# Fitting a minibinder to a THUMP domain, edit by edit

A glutamine stood out from a helix on our target, offering an amide for hydrogen bonds amid a stretch of leucines, alanine and proline. The target was the THUMP domain of a probable tRNA sulfurtransferase from Acholeplasma laidlawii, and its partner was a 94-residue minibinder. Every structure and binding effect here was predicted, and nothing was measured.

The target sequence: DEVIKQLGYVSGIHSFSYIYKTTKDIESIAQLAKEVIQKEVKLPTTFKIETKRTDKNYPLKSLEISQKVASLVLPSFDGLKVEVRNPETVLDIELRSEGTYIYVGK

The starting binder: SEAARILRYRQAMAGLAYLTMLYKEYKDDREDAQNLAELFAKEIEELAKVPGAAKAARENFERGMRLFGPYFNEDLRRDWAEAERKIKEYAGQQ

This is the structural model for those sequences.
């Protein structure tokens, strides 16, 4: 797995985001997601997974990727509460042809 | 093992709960709701395979029918009939 530091700007606030990379295998994505939550997220939190799929040849659609990762991740954390409207934490998954990028938004 | 069974149960239940929350966001788009209905049926089948989960699988089947029934097309009716058949099949093995 690979970590890429990236700068972001929100309404004049300069901030840093760490972007983590893994393969396109769901088990690998879920394992990295757990590690990212442990490293980046203060629990308890409300949370949603948002998946963007730019690899159109990938067999699973974005909602299915989100659901499968959620099913594997949620049992590991008592402090995650799913919330789809105005979540405190968004776990972003970006599945591309060369691999999958995971990062924490908000 | 018993630990593996419990984990499989929790994973399937988490997946169903997540899809229920997504329904709240996507229920106003018929195609999105139909996609969620398909995923829900698949996850019910996974839950039904877990020893001792027949009651939970039936309860989620009934809840899912209430949420997603208005969106069913012919393919979804077939998918959900198959999920119900699987629940009964696995319940008979327990």

Let us get our bearings. That glutamine was target Q67, on a helical surface running from L63 to P75, beside strands carrying K48, I49 and V82. The binder's first helix lay across this site, while its second reached target L63, E64 and Q67. Each candidate was made from the best design so far, the incumbent, and compared with it.

## 1. L19Q and E25R

The first candidate combined L19Q and E25R, and its predicted affinity was far lower. On the first helix, binder L19 had rested against target Q67, while binder E25 had paired with target K48 and touched V84. The candidate could not be placed reliably, so we had no new contacts to inspect. Turning an acid into a base beside a lysine was a plausible problem, but the edits were not separated. The start remained the incumbent.

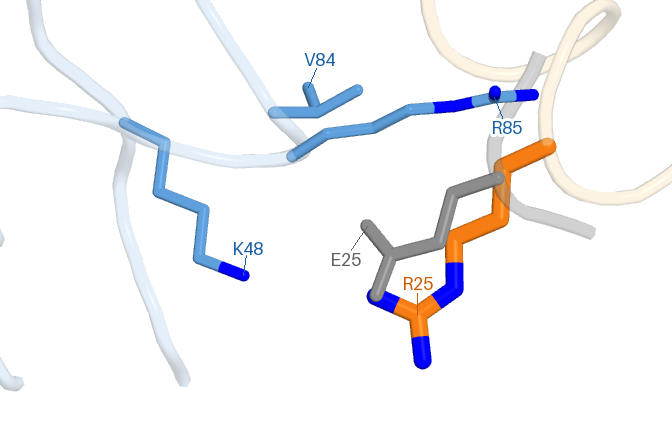
E25R, with the old side chain in gray, the new one in orange, and target K48, V84 and R85 in blue. Throughout, dashed lines are the polar contacts of just the one model drawn; a bond that most other predictions lack is treated as absent in the text.

## 2. L7I

With L7I, predicted affinity was essentially unchanged. The leucine, early in the binder's first helix, had only grazed target P75, and isoleucine made no lasting contact. Moving a branch in the side chain presumably mattered little at the edge of the site. The edit was not kept.

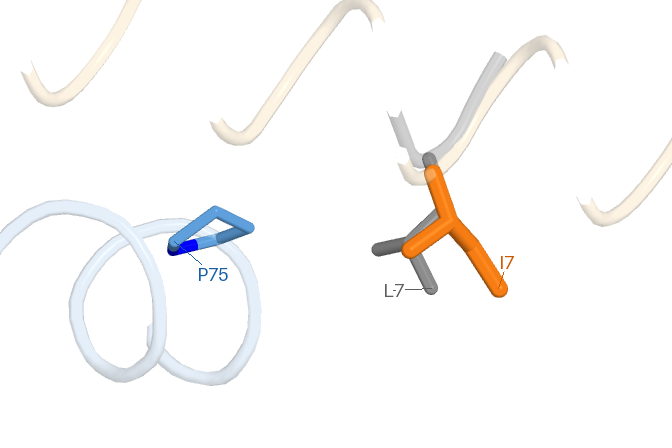
L7I beside target P75.

## 3. Q11L

Q11L brought a large predicted loss. The glutamine on the first helix had lain against target S71 and L72, so you might have expected leucine to suit it there. Yet no trustworthy bound arrangement emerged. Perhaps the position needed some polar character, although the contacts did not explain a loss this large. The incumbent stayed.

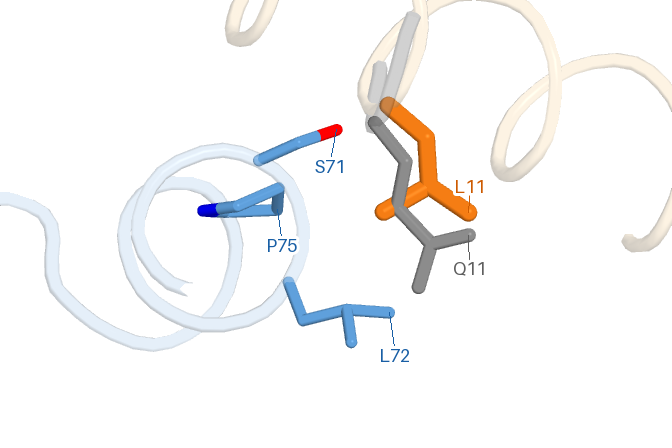
Q11L with target S71, L72 and P75.

## 4. E43Q

The predicted effect of E43Q was neutral. From the binder's second helix, both glutamate and glutamine hydrogen-bonded to target Q67, suggesting that this bond needed no charge. Elsewhere, binder E25 switched its salt bridge from target K48 to R85. The edit was set aside.

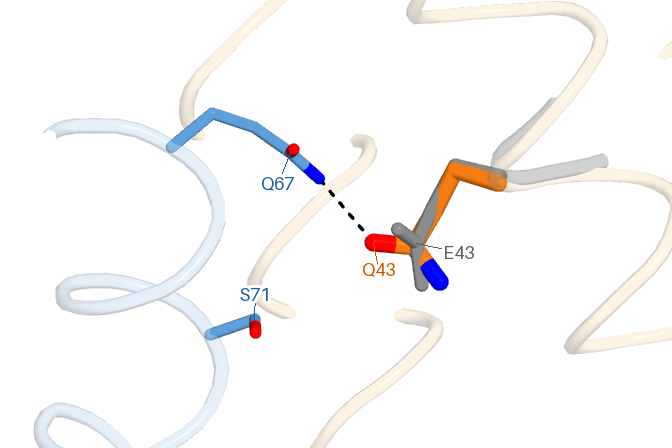
E43Q near target Q67 and S71.

## 5. L39I and E43T

Together, L39I and E43T gave a slight predicted gain. On the second helix, isoleucine kept the leucine's contacts with target L63 and E64 and also reached Q67, while the shorter threonine preserved the hydrogen bond to Q67. Salt bridges appeared from binder K42 to target E64 and from binder E46 to target K68. The helix may have settled more favorably, though neither edit could claim the credit alone. Both were carried forward.

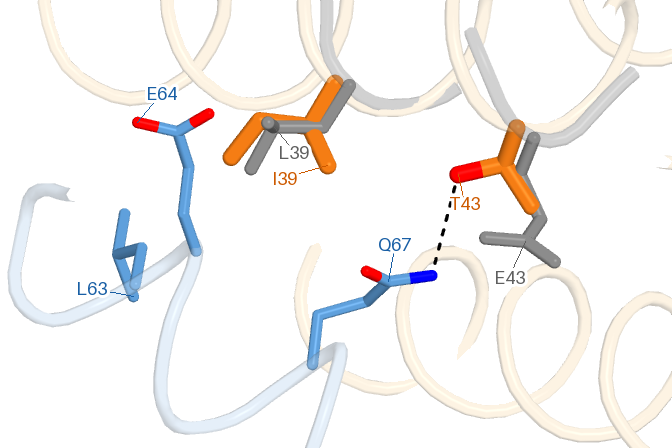
L39I and E43T with target L63, E64 and Q67.

## 6. Y18W and Y26L

The candidate carrying Y18W and Y26L was expected to be a weaker binder. Consider what binder Y18 had been doing: its ring lay among target S66, Q67, A70 and V82, and it hydrogen-bonded to the backbone of target I49. Tryptophan still made broad contact but lacked that bond. Farther along the first helix, leucine at 26 touched target L63 as tyrosine had.

Binder Q11 and G15 gained backbone hydrogen bonds to target S71, while the bridge from binder E46 to target K68 disappeared. Losing the bond to the strand was a plausible cost, but Y26L could have contributed. Neither edit was retained.

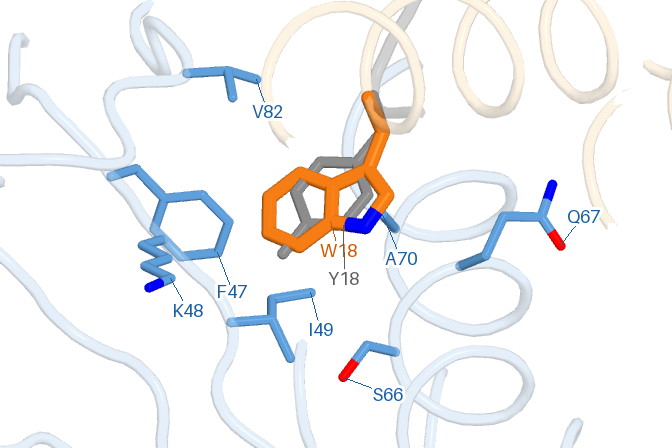
Y18W among target residues including K48, I49, Q67, A70 and V82.

## 7. L22D

Predicted affinity was slightly lower with L22D. This first-helix leucine had brushed target K48, L63 and V84, and aspartate brushed only the latter two. Binder R10 gained a salt bridge to target D78, but binder E25 lost touch with target V84, and binder E46 with target K68. An unpaired charge near nonpolar side chains may have been unfavorable. The incumbent was unchanged.

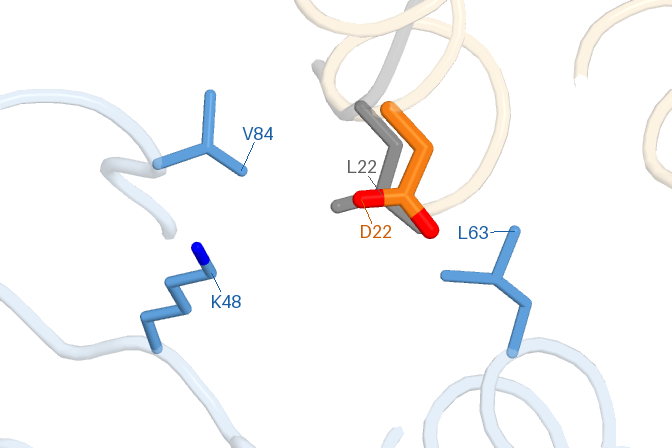
L22D near target K48, L63 and V84.

## 8. L19A

L19A had a positive predicted effect. Leucine had pressed against target Q67, whereas alanine scarcely reached it. So why might less contact help? Elsewhere, binder L22 and D32 now met target L63, which suggested that removing bulk from the first helix let both helices seat more closely. This candidate became the incumbent.

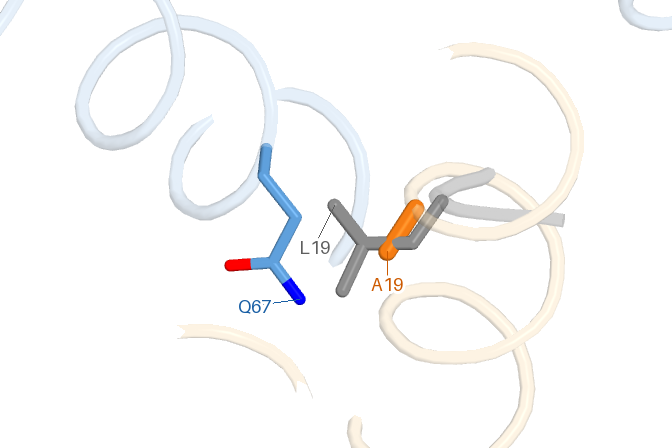
L19A beside target Q67.

## 9. D32F and K42H

Pairing D32F with K42H produced a predicted loss. On the second helix, phenylalanine touched target L63 as aspartate had, but histidine gave up the lysine's salt bridge to target E64 and found no stable partner. Binder L22 and Y26 also lost contact with target L63. The large ring may have displaced its neighbors, or the shorter, mostly neutral histidine may have cost a useful charge pair. Both edits were dropped.

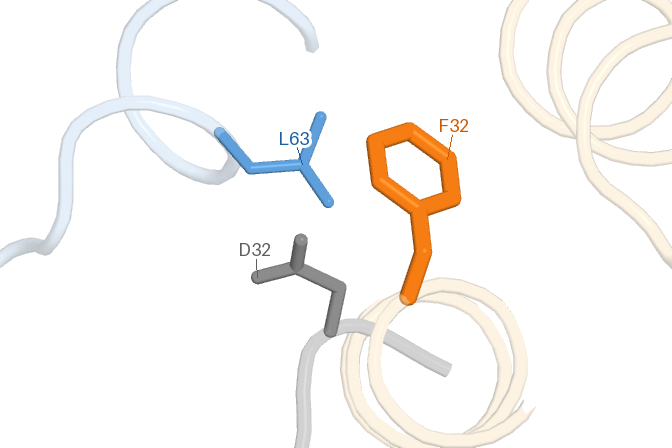
D32F beside target L63.

## 10. T43Q

T43Q left predicted affinity about where it was. Glutamine hydrogen-bonded to target Q67 just as threonine had. Glutamate, glutamine and threonine had now all made that bond from the second helix, so the position appeared tolerant of different polar side chains. Threonine stayed.

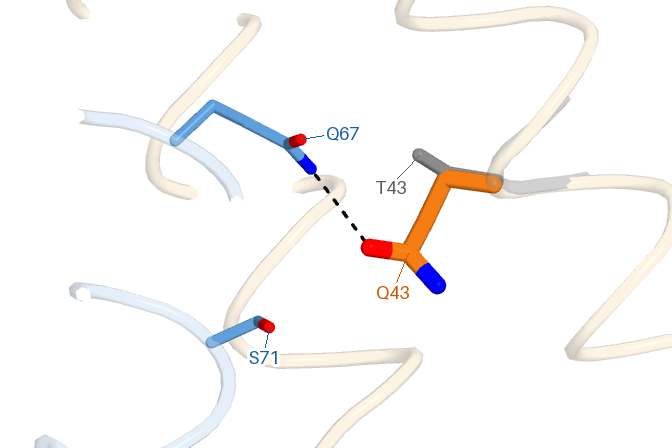
T43Q with target Q67 and S71.

## 11. A4E

A4E brought neither a predicted gain nor a loss. Near the start of the first helix, neither alanine nor glutamate held a contact with the target. Binder Q11 picked up target P75, and binder E31 formed a salt bridge with target K61, but these additions brought no evident benefit. The edit was not adopted.

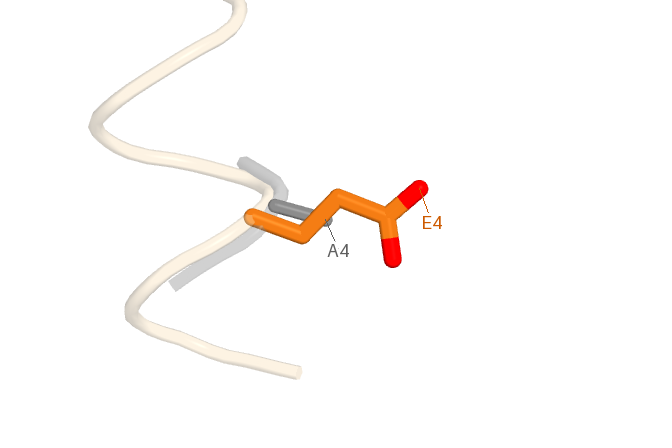
A4E, with no target residue close enough to be drawn.

## 12. Q11E

The Q11E candidate was expected to bind about as well as the incumbent. Glutamate lay against target S71 and L72, as glutamine had. The two have nearly the same shape and both end in polar groups, which may explain why the added charge was tolerated. Glutamine was retained.

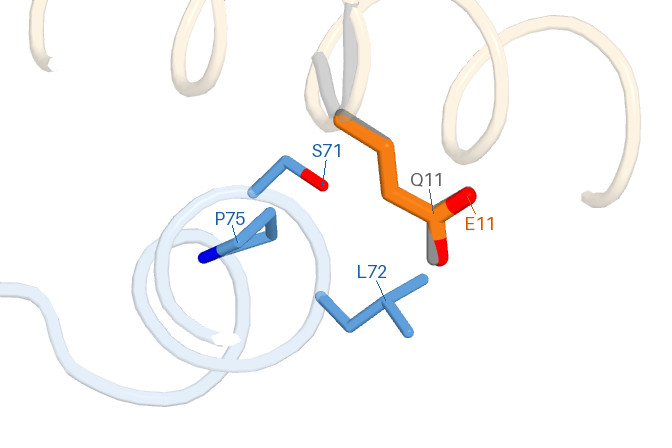
Q11E near target S71, L72 and P75.

## 13. Y18F and E25W

For Y18F with E25W, the predicted effect was negative. Phenylalanine preserved the ring contacts but, having no hydroxyl, lost the bond to the backbone of target I49. Binder E25 had formed a salt bridge, here with target R85; tryptophan merely lay against target V84 and R85.

Other contacts shifted too: binder Y26 left target L63 for K48 and V84, and binder R10 lost its hydrogen bond to the backbone of target P75. Each edit removed a polar interaction, so either could have been responsible. The incumbent held.

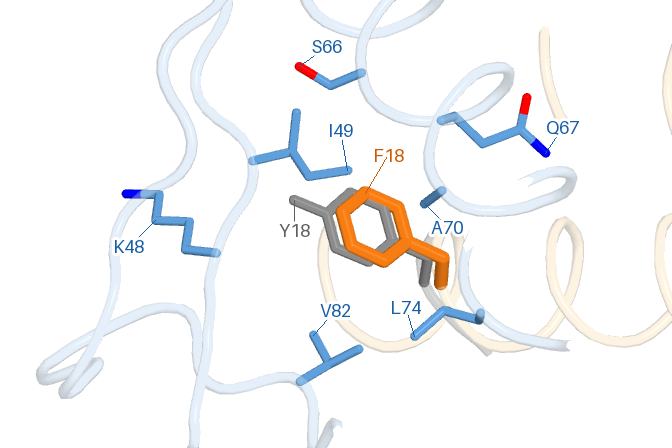
Y18F among target residues including I49, S66, Q67, A70 and V82.

## 14. L22N

L22N was expected to make a far weaker binder. Leucine had leaned on target L63, whereas asparagine hydrogen-bonded to target Q67. Meanwhile, binder R10 lost its bond to target P75, binder Y18 left target S66, and binder D32 left target L63. The short amide may have found its partner at the expense of the wider fit. The edit was discarded.

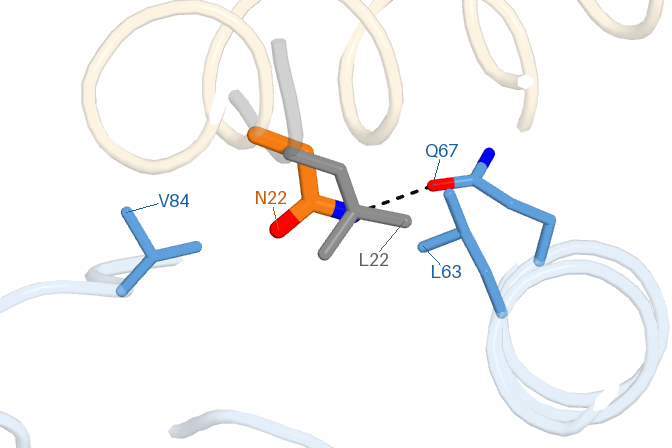
L22N with target L63, Q67 and V84.

## 15. R10H

R10H made no appreciable difference to predicted affinity. Arginine on the first helix had both touched target P75 and hydrogen-bonded to its backbone. Histidine kept only the packing, and binder Q11 joined it against the proline. That hydrogen bond therefore seemed dispensable, though the incumbent kept its arginine.

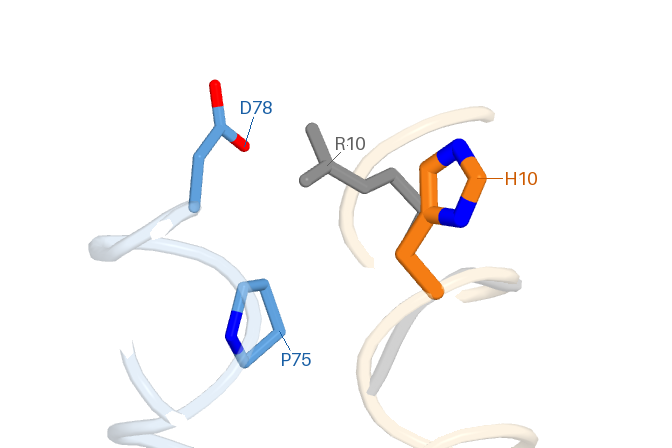
R10H near target P75 and D78.

## 16. L22Q

Predicted affinity was slightly higher with L22Q. Where leucine had rested against target L63, glutamine hydrogen-bonded to that residue's backbone. Glutamine is one methylene longer than asparagine, and that reach may have let its amide find a partner without disturbing the surrounding contacts. The edit joined L19A, L39I and E43T in the incumbent.

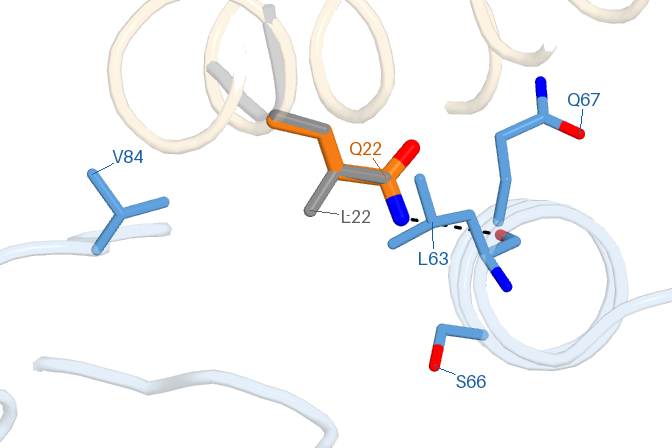
L22Q with target L63, S66, Q67 and V84.

## 17. Q11Y

With Q11Y, predicted affinity held roughly level. Glutamine had touched target S71 and L72, and tyrosine covered L72 and P75 instead. Binder A14 shifted from target L74 to S71, binder Y18 picked up target L74, and binder R10 no longer rested on target P75. It looked like an even exchange, and the edit was not carried forward.

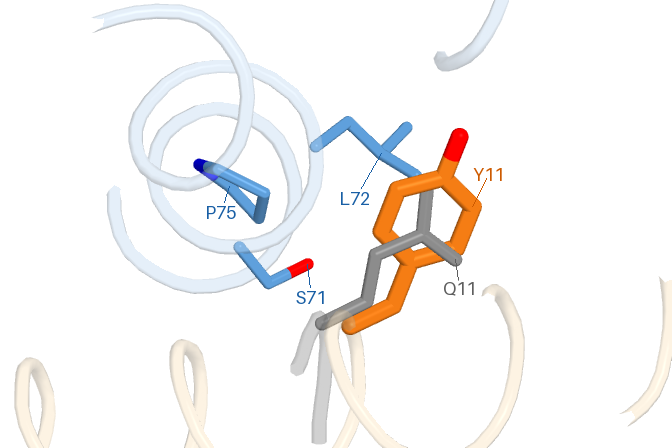
Q11Y beside target S71, L72 and P75.

## 18. Q11N and Y26L

Combining Q11N and Y26L lowered predicted affinity. The shorter asparagine kept target L72 but lost S71, while leucine at 26 still touched target L63. Around that same target leucine, binder Q22 lost its backbone hydrogen bond and binder D32 lost contact. Y26L had now appeared in two pairs with predicted losses, which cast suspicion on it without isolating its effect. Neither edit was kept.

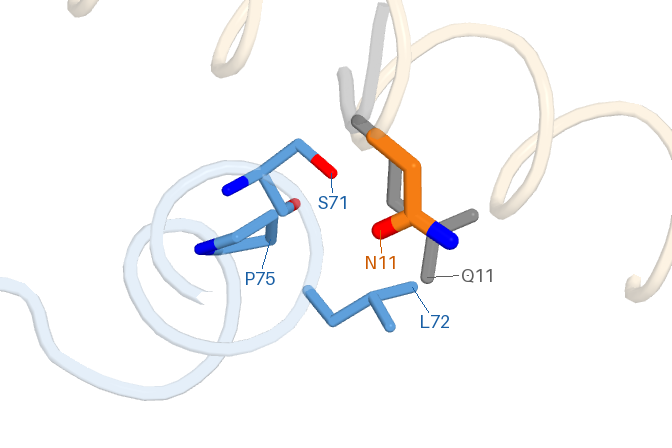
Q11N near target S71, L72 and P75.

## The resulting design and what the target favored

The best design overall was candidate 16: SEAARILRYRQAMAGLAYATMQYKEYKDDREDAQNLAEIFAKTIEELAKVPGAAKAARENFERGMRLFGPYFNEDLRRDWAEAERKIKEYAGQQ

It carried L19A, L22Q, L39I and E43T, and was expected to be a far stronger binder than the start, with a confidently modelled interface.

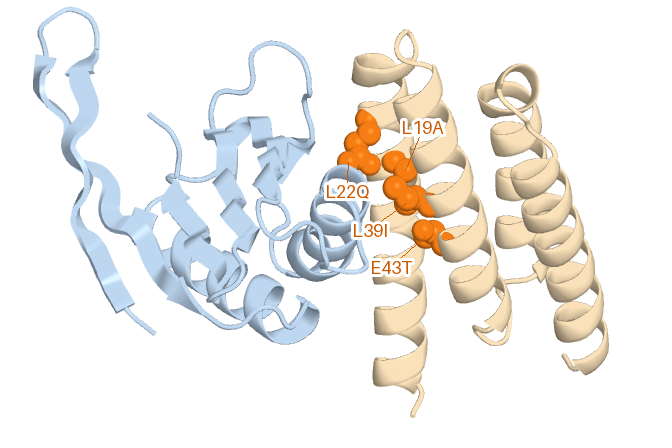
The whole final complex, with the target in pale blue, the binder in pale orange, and side chains that differ from the start as orange spheres.

So what did this target want? On the binder's first helix, the predictions favored tyrosine at 18, with its ring between the target's helix and strands and its hydroxyl reaching the backbone of target I49. They also favored glutamate at 25, near target K48 and R85, although the evidence at both positions came from paired edits. Single edits supported a small alanine at 19, facing target Q67, and glutamine at 22, long enough to reach the backbone of target L63. Binder A14 and M21 supplied nonpolar contacts but were never varied.

On the second helix, the predictions favored isoleucine at 39 together with a hydrogen-bonding residue at 43, either threonine or glutamine, for target Q67. Binder K42 paired with target E64, while binder D32 and L36 joined the first helix's Y26 around target L63. Toward the other end of the site, binder position 10 accepted arginine or histidine, and position 11 accepted glutamine, glutamate or tyrosine, all with polar tips.

The predictions argued most strongly against leucine at binder position 11 and asparagine at 22, plainly against leucine at 19, and mildly against aspartate at 22. With less certainty, they discouraged replacing either interface tyrosine, adding bulk at 32, or giving up the complementary charges at 25 and 42.